# Antibody substitutions at the surface of the toxin HicA

HicA is the toxin of a bacterial toxin–antitoxin pair. The site studied here spanned a helical face, neighbouring strands and their loops, and the binder was an antibody Fv.

Target sequence: MSQPIFQQLQHGQELSFNEVQRLIGQLGFRQVSLSRLHFIYAHDKVRELLSLQNADGKVKSWQLRQILYLVQKYQLEEV

Starting design: VH: EVQLVESGGGLVQPGGSLRLSCAASGYDIEFYAIHWVRQAPGKGLEWVARVDPGEDSTSYNQKFKGRFTLSVDNSKNTAYLQMNSLRAEDTAVYYCARFILDWWGQGTLVTVSS VL: DIQMTQSPSSLSASVGDRVTITCRSSQSITSSSSGNLLHWYQQKPGKAPKLLIYTTSHLGSGVPSRFSGSGSGTDFTLTISSLQPEDFATYFCSQQNDLSATFGQGTKVEIK

A model of the two together, with the target as the first chain:
Amino acid sequence: MSQPIFQQLQHGQELSFNEVQRLIGQLGFRQVSLSRLHFIYAHDKVRELLSLQNADGKVKSWQLRQILYLVQKYQLEEV
Amino acid sequence: EVQLVESGGGLVQPGGSLRLSCAASGYDIEFYAIHWVRQAPGKGLEWVARVDPGEDSTSYNQKFKGRFTLSVDNSKNTAYLQMNSLRAEDTAVYYCARFILDWWGQGTLVTVSS
Amino acid sequence: DIQMTQSPSSLSASVGDRVTITCRSSQSITSSSSGNLLHWYQQKPGKAPKLLIYTTSHLGSGVPSRFSGSGSGTDFTLTISSLQPEDFATYFCSQQNDLSATFGQGTKVEIK
């Protein structure tokens, strides 16, 4: 079953970098990096780390695929 | 469990070529960047190259001047490092590592000697 | 290119000692527009490096809490609050950005 946040992320190429950051934050990802341009996120239920790069206001397509993979693998829900 | 296993190392003469493999299991390499890092005997760590998933975007340490080429075969869940025009100073253990270098293989030894 | 310089290059210590290792970057890590990240690795003889601390201060998976990291700008520190027998190893700092990674020369921690 898809949740609304997962459905929005499936169309993540249409979202800004800031919108993607907000959505993964609503899923419980927390930024752990100090840098404002190389974002590392951790999640209490997720073994893996997540990396995002702000590519001219967008998230790179492979990083969007990584997000979707982790959301499905761990069945993440809005917190 | 995530595993990265390097292979293809060995003894090669100066000027020769060698192709290293990094076979991944426990995850799909199409979702994470893959790096190569090397360590000469008794020395520190030296980054060699990175490839981002699903892109032809590769970054190389400029030191190697186009002699090394990194590639990925997603159907085999394997990354490769093609090394050409090898020199004695390329003698090292070569590691593959995932993502932010959070998981490393065991390494494969390359010896370049007459 | 950002160069990483560690000190000391080696040290001898006893079980239970507090150990501090420093890493200095040639350019600011935290004020860089390139978004550089600072990590620490442990390596034992004949083994691959293992992630210890990522993004300056966060423990890697399964890493004991006696390890801690801190720093900003150009100066970063790895601390082992009470050295254990399994901590005798070589420690590397590194920086990573979108283009490359570089490592410090390493600090060997030996049993006294």

The target's helical face presented W62, R65, Q66 and Y69, its strands I40 and A42, and its loops V32 to S35, E48, L49 and K60. Binder residues carry a VH or VL label and are numbered sequentially along each chain; unlabelled residues are the target's.

Nothing was tested at the bench: all structures and effects on binding were model predictions. Each round modified the working design, the best so far, and was compared with it.

## Round 1: VL D98→Y

VL D98→Y, in CDR-L3, ranked level with the starting design and was not kept. Aspartate had grazed H38 and Q53, and tyrosine lay more fully against both, to no apparent benefit.

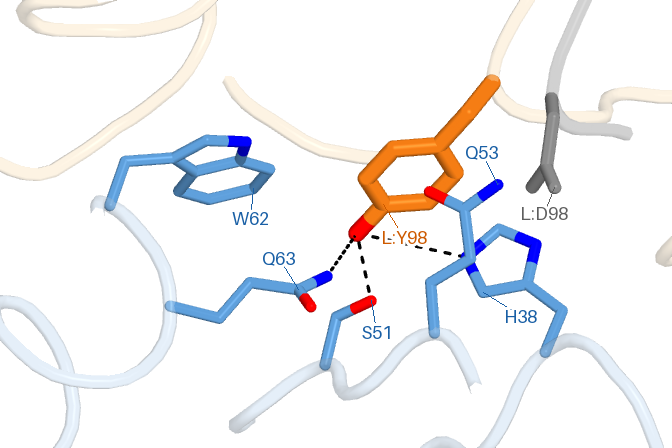
VL D98→Y beside H38 and Q53, with the old side chain gray, the new one orange and target residues blue. Throughout, dashed lines are the polar contacts of just the one model drawn; some don't hold up in repeat predictions, and the text doesn't count them.

## Round 2: VH Y32→F + VL L37→V

VH Y32→F + VL L37→V ranked better and became the working design. In CDR-H1, phenylalanine kept tyrosine's contacts with E48 and Q66 and added Y69. In CDR-L1, the shorter valine retained I40 but left H38, while nearby VL S34 gained a backbone hydrogen bond to S35. Losing the hydroxyl may have let the ring settle against the helix, but neither substitution was tested alone.

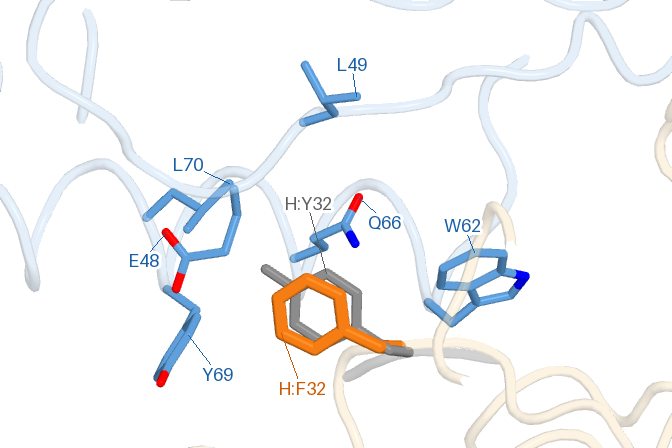
VH Y32→F among target E48, Q66 and Y69.

## Round 3: VH P53→Y + VH G54→E

VH P53→Y + VH G54→E scored far below the working design. In CDR-H2, proline had rested on W62 and glycine had brushed R65. The variant could not be placed reliably. Both original residues have unusual backbone preferences, so replacing them may have distorted the loop.

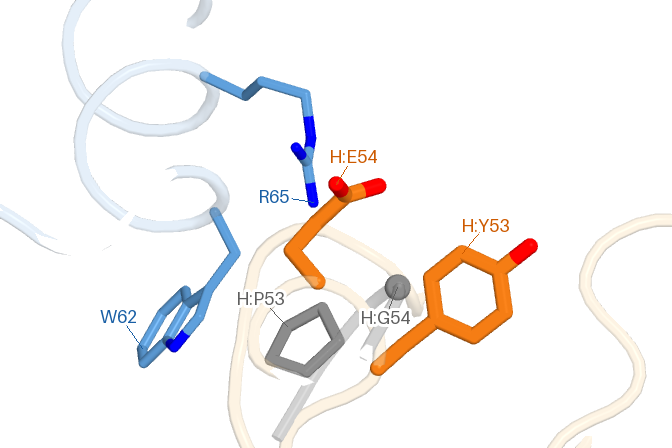
VH P53→Y + VH G54→E, laid onto the earlier pose near target W62 and R65.

## Round 4: VL V37→Y

With VL V37→Y, the design ranked lower. Valine had sat against I40, whereas tyrosine's placement was uncertain. A space that accepted leucine and valine may have been too tight for a ring.

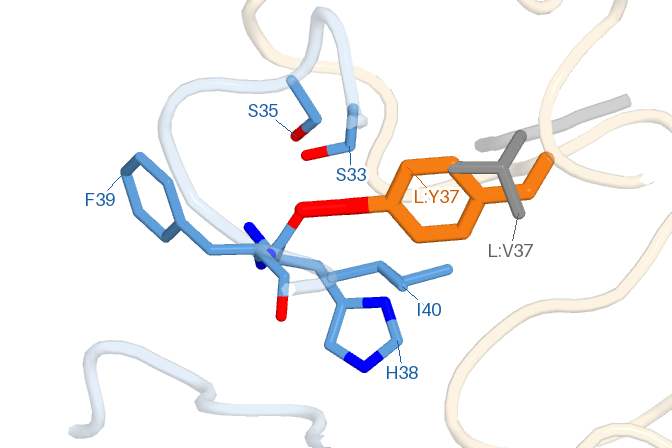
VL V37→Y near target H38 and I40.

## Round 5: VH D52→E

VH D52→E ranked worse. The CDR-H2 aspartate had contacted W62, and no dependable pose emerged for glutamate. Since the charge was unchanged, the extra length was the likelier problem.

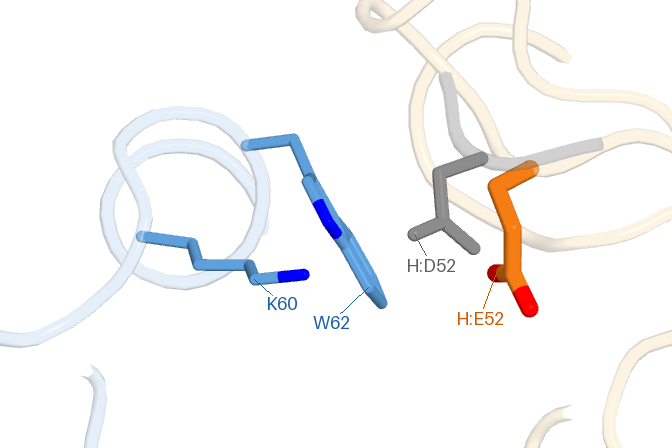
VH D52→E beside target K60 and W62.

## Round 6: VH F31→Y

VH F31→Y left the ranking essentially unchanged, so phenylalanine stayed. Both rings lay against R65 and Y69, with the CDR-H1 backbone hydrogen-bonded to Q66. The added hydroxyl found no new partner.

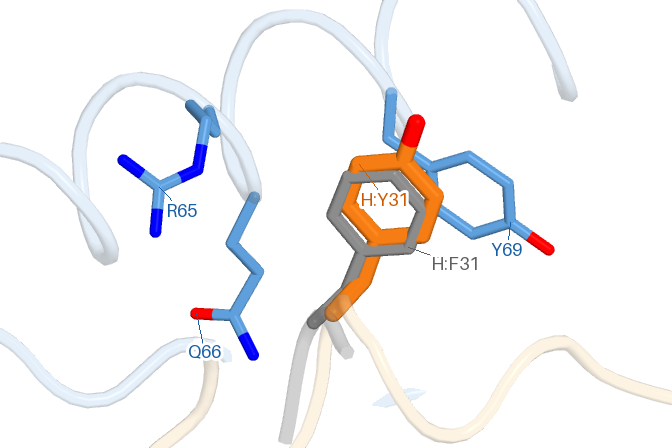
VH F31→Y with target R65, Q66 and Y69.

## Round 7: VH Y27→F + VH F32→G

The CDR-H1 pair VH Y27→F + VH F32→G ranked far worse. VH Y27 had only skimmed Y69, whereas VH F32 had engaged E48, Q66 and Y69. Removing that ring was the more plausible cause, although the variant's pose was unresolved and the substitutions were not separated.

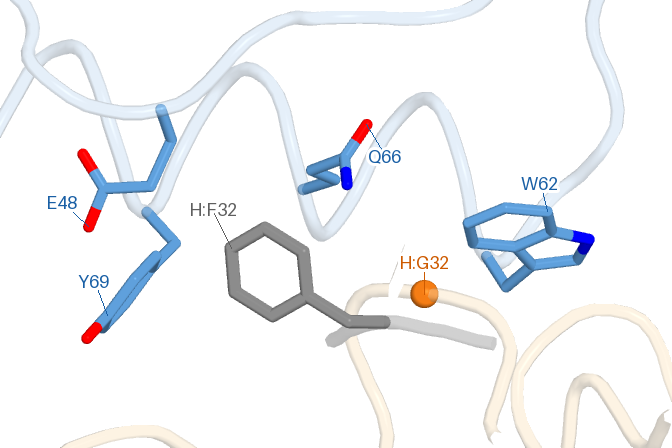
VH F32→G, laid onto the earlier pose near target E48, Q66 and Y69.

## Round 8: VL H58→Y

VL H58→Y, in CDR-L2, scored below the working design. Histidine and tyrosine both leaned on V32, so the contacts did not explain the drop.

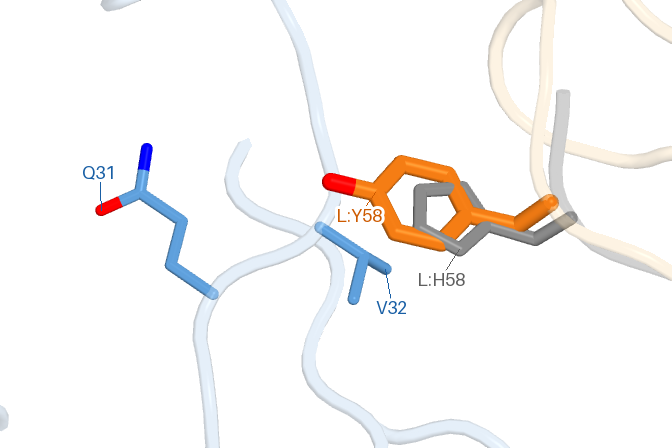
VL H58→Y beside target Q31 and V32.

## Round 9: VH F99→G

VH F99→G ranked higher and was carried forward. The CDR-H3 phenylalanine had touched L50, S51, W62 and Q66, while glycine made no lasting contact. The hydrogen bond from VL S34 to S35 also disappeared, but VH R98 gained a salt bridge with E48. Removing the ring may have given the loop room or flexibility to form that charge pair.

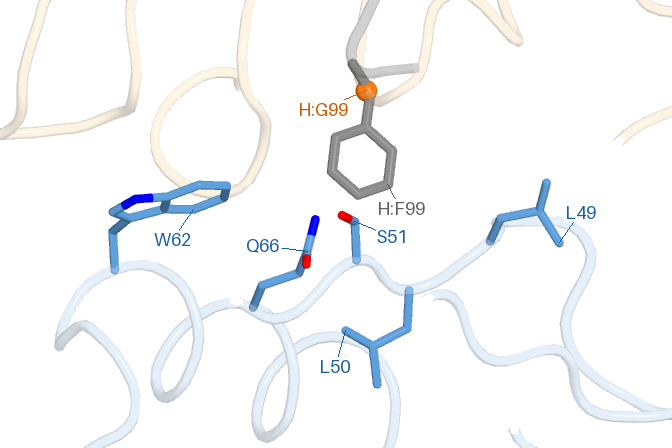
VH F99→G near target L50, S51, W62 and Q66.

## Round 10: VH F31→L

VH F31→L scored above the working design and replaced it. Leucine kept the contacts with R65 and Y69 and the backbone hydrogen bond to Q66, though it no longer pressed against Q66. Elsewhere, VL Y54 reached A42 and VL T55 left S33. A smaller hydrophobic side chain perhaps fitted the helix more comfortably than either aromatic ring.

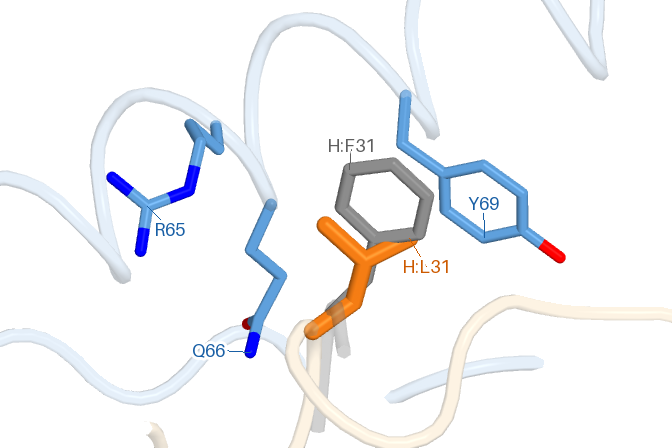
VH F31→L with target R65, Q66 and Y69.

## Round 11: VH L31→F + VL Y54→L

VH L31→F + VL Y54→L ranked lower. Phenylalanine recovered its packing against Q66. In the VL framework, tyrosine had covered V32, A42 and L49, but leucine reached only L49. The pose shifted, and CDR-L1 lost hydrogen bonds to V32 and S35. Undoing the previous round could itself account for a decline, leaving the framework substitution's share unknown.

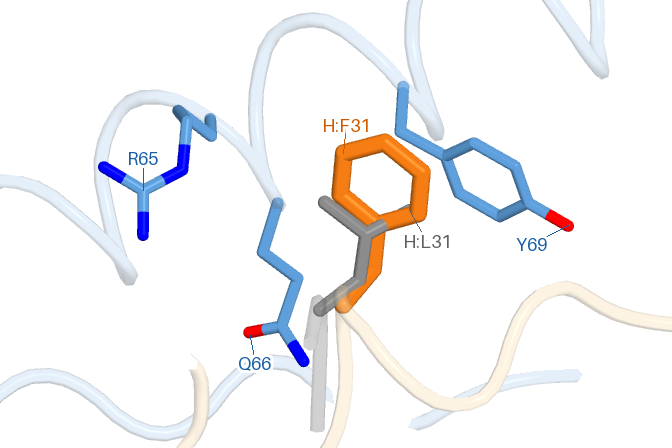
VH L31→F beside target R65, Q66 and Y69.

## Round 12: VL S33→E

VL S33→E ranked about the same and was set aside. Serine had made a backbone hydrogen bond to S35 and touched target L37. Glutamate gave up the latter contact but bonded to S35 backbone to backbone, an interaction that needs no particular side chain.

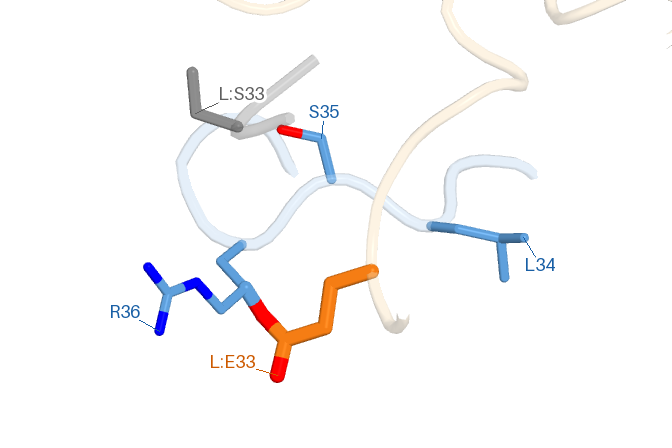
VL S33→E near target L34, S35 and R36, with the old binder laid onto the new pose.

## Round 13: VL S32→T

VL S32→T made no clear difference to the ranking, and serine was retained. This CDR-L1 position had lacked a stable partner, and threonine merely brushed L34, S35 and R36, suggesting a peripheral role.

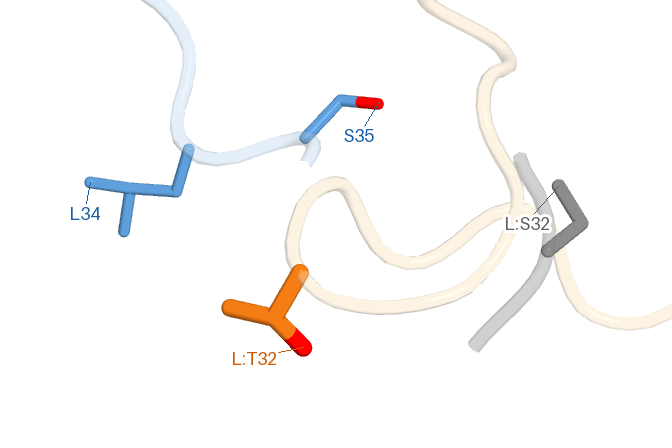
VL S32→T near target L34 and S35, with the old binder laid onto the new pose.

## Round 14: VH D52→Q

VH D52→Q ranked worse. The longer, neutral glutamine still met W62, while VH E30 gained a salt bridge with R65 and VH E55 a hydrogen bond to W62. However, VH P53 left W62, and CDR-L1 lost hydrogen bonds to V32 and S35. Those losses may have outweighed the gains.

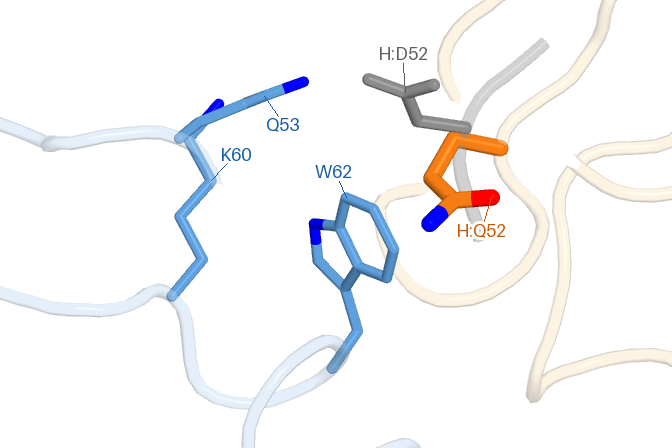
VH D52→Q among target Q53, K60 and W62.

## Round 15: VH D102→Y

VH D102→Y scored far below the working design. The CDR-H3 aspartate had hydrogen-bonded to the backbone of L49; tyrosine lay against R47 instead. CDR-L1 also lost contacts with V32, S33 and S35. A compact carboxylate suits a backbone amide, and this one may have helped position the whole Fv.

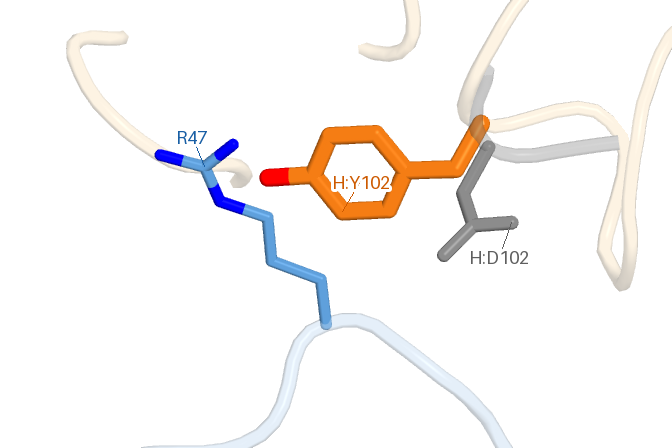
VH D102→Y beside target R47, with the old binder laid onto the new pose.

## Round 16: VH Y27→I

With VH Y27→I, the design ranked lower. Both side chains contacted Y69. VH D52 gained a salt bridge with K60, but VL N36 lost its hydrogen bond to the V32 backbone. A flat ring may have suited Y69 better than a branched chain.

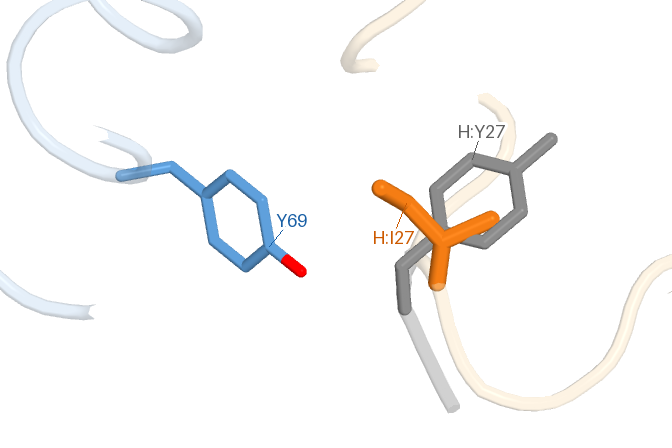
VH Y27→I beside target Y69.

## Round 17: VH D52→L

VH D52→L scored below the working design. Leucine scarcely reached W62, where aspartate had rested, and CDR-L1 lost contacts with V32, S33 and S35. Together with the glutamate and glutamine results, this suggested a preference for a short, polar side chain.

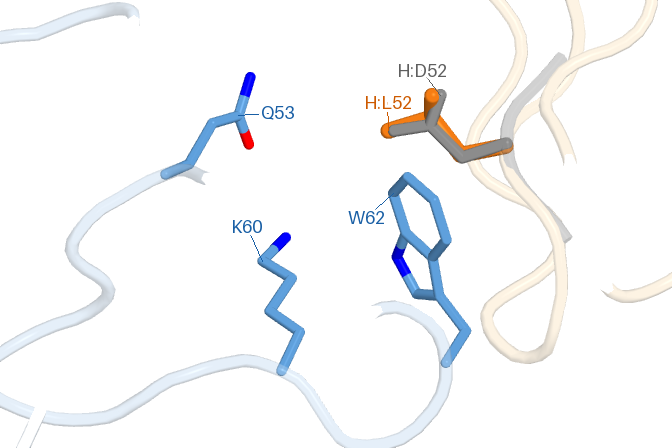
VH D52→L among target Q53, K60 and W62.

## Round 18: VL T55→K + VL N97→D

VL T55→K + VL N97→D ranked far worse. In CDR-L2, threonine had nestled against V32 and I40; lysine instead hydrogen-bonded to the backbones of H43 and V46 in a shifted pose. In CDR-L3, aspartate lost asparagine's faint touch on H38, and CDR-L1 again lost contacts with V32, S33 and S35. A long, charged residue probably suited the hydrophobic patch poorly, though its effect was not isolated.

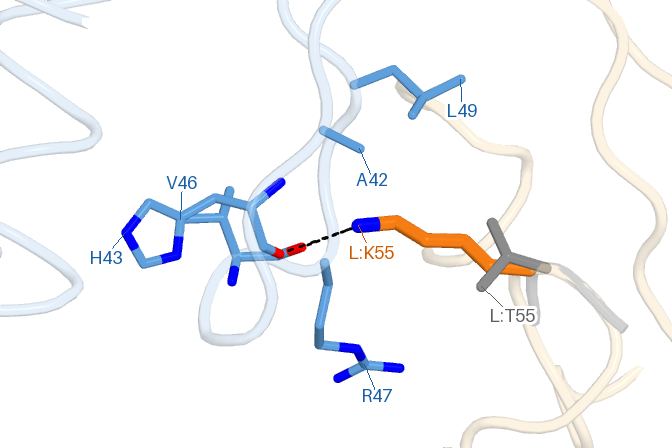
VL T55→K near target A42, H43 and V46, with the old binder laid onto the new pose.

## The final design

The design from round 10 was the best overall, carrying VH F31→L + VH Y32→F + VH F99→G + VL L37→V. It ranked far above the start, and its interface was predicted with confidence.

Final design: VH: EVQLVESGGGLVQPGGSLRLSCAASGYDIELFAIHWVRQAPGKGLEWVARVDPGEDSTSYNQKFKGRFTLSVDNSKNTAYLQMNSLRAEDTAVYYCARGILDWWGQGTLVTVSS VL: DIQMTQSPSSLSASVGDRVTITCRSSQSITSSSSGNVLHWYQQKPGKAPKLLIYTTSHLGSGVPSRFSGSGSGTDFTLTISSLQPEDFATYFCSQQNDLSATFGQGTKVEIK

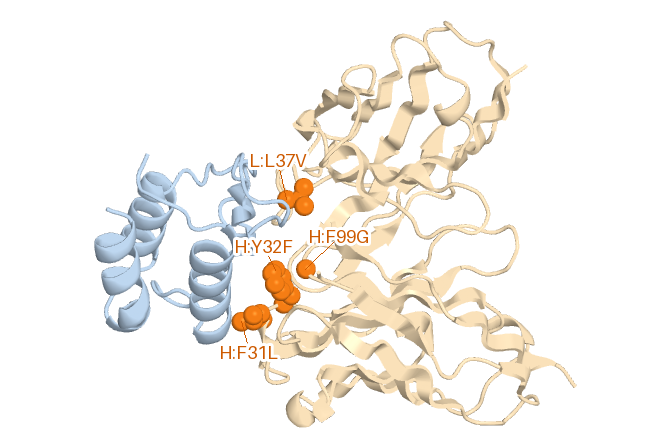
The whole final complex, with the target pale blue, the binder pale orange and side chains that differ from the start as orange spheres.

## What HicA wants from a binder

Along the target's helix, the predictions favored leucine at VH 31 and aromatic rings at VH 27 and VH 32, all gathered around Y69. Beside W62, they favored keeping the short VH D52 and the proline–glycine pair after it. CDR-H3 did best with glycine at VH 99, with VH R98 paired to E48 and VH D102 bonded to the L49 backbone.

On the light chain, the preferred design placed compact VL V37 and VL T55 against I40, and VL Y54 and VL H58 against V32. VL S33 and VL N36 hydrogen-bonded to the target loop from V32 to S35, links that several lower-ranked variants lost even through distant substitutions.

The predictions argued against tyrosine at VL 37, VL 58 or VH 102 and larger residues at VH 52. Less directly, paired substitutions cautioned against glycine at VH 32 and lysine at VL 55. Extra contact at VL 32 or VL 98 brought no advantage, so predicted binding seemed to depend more on fit and well-placed polar bonds than on how much of the target was touched.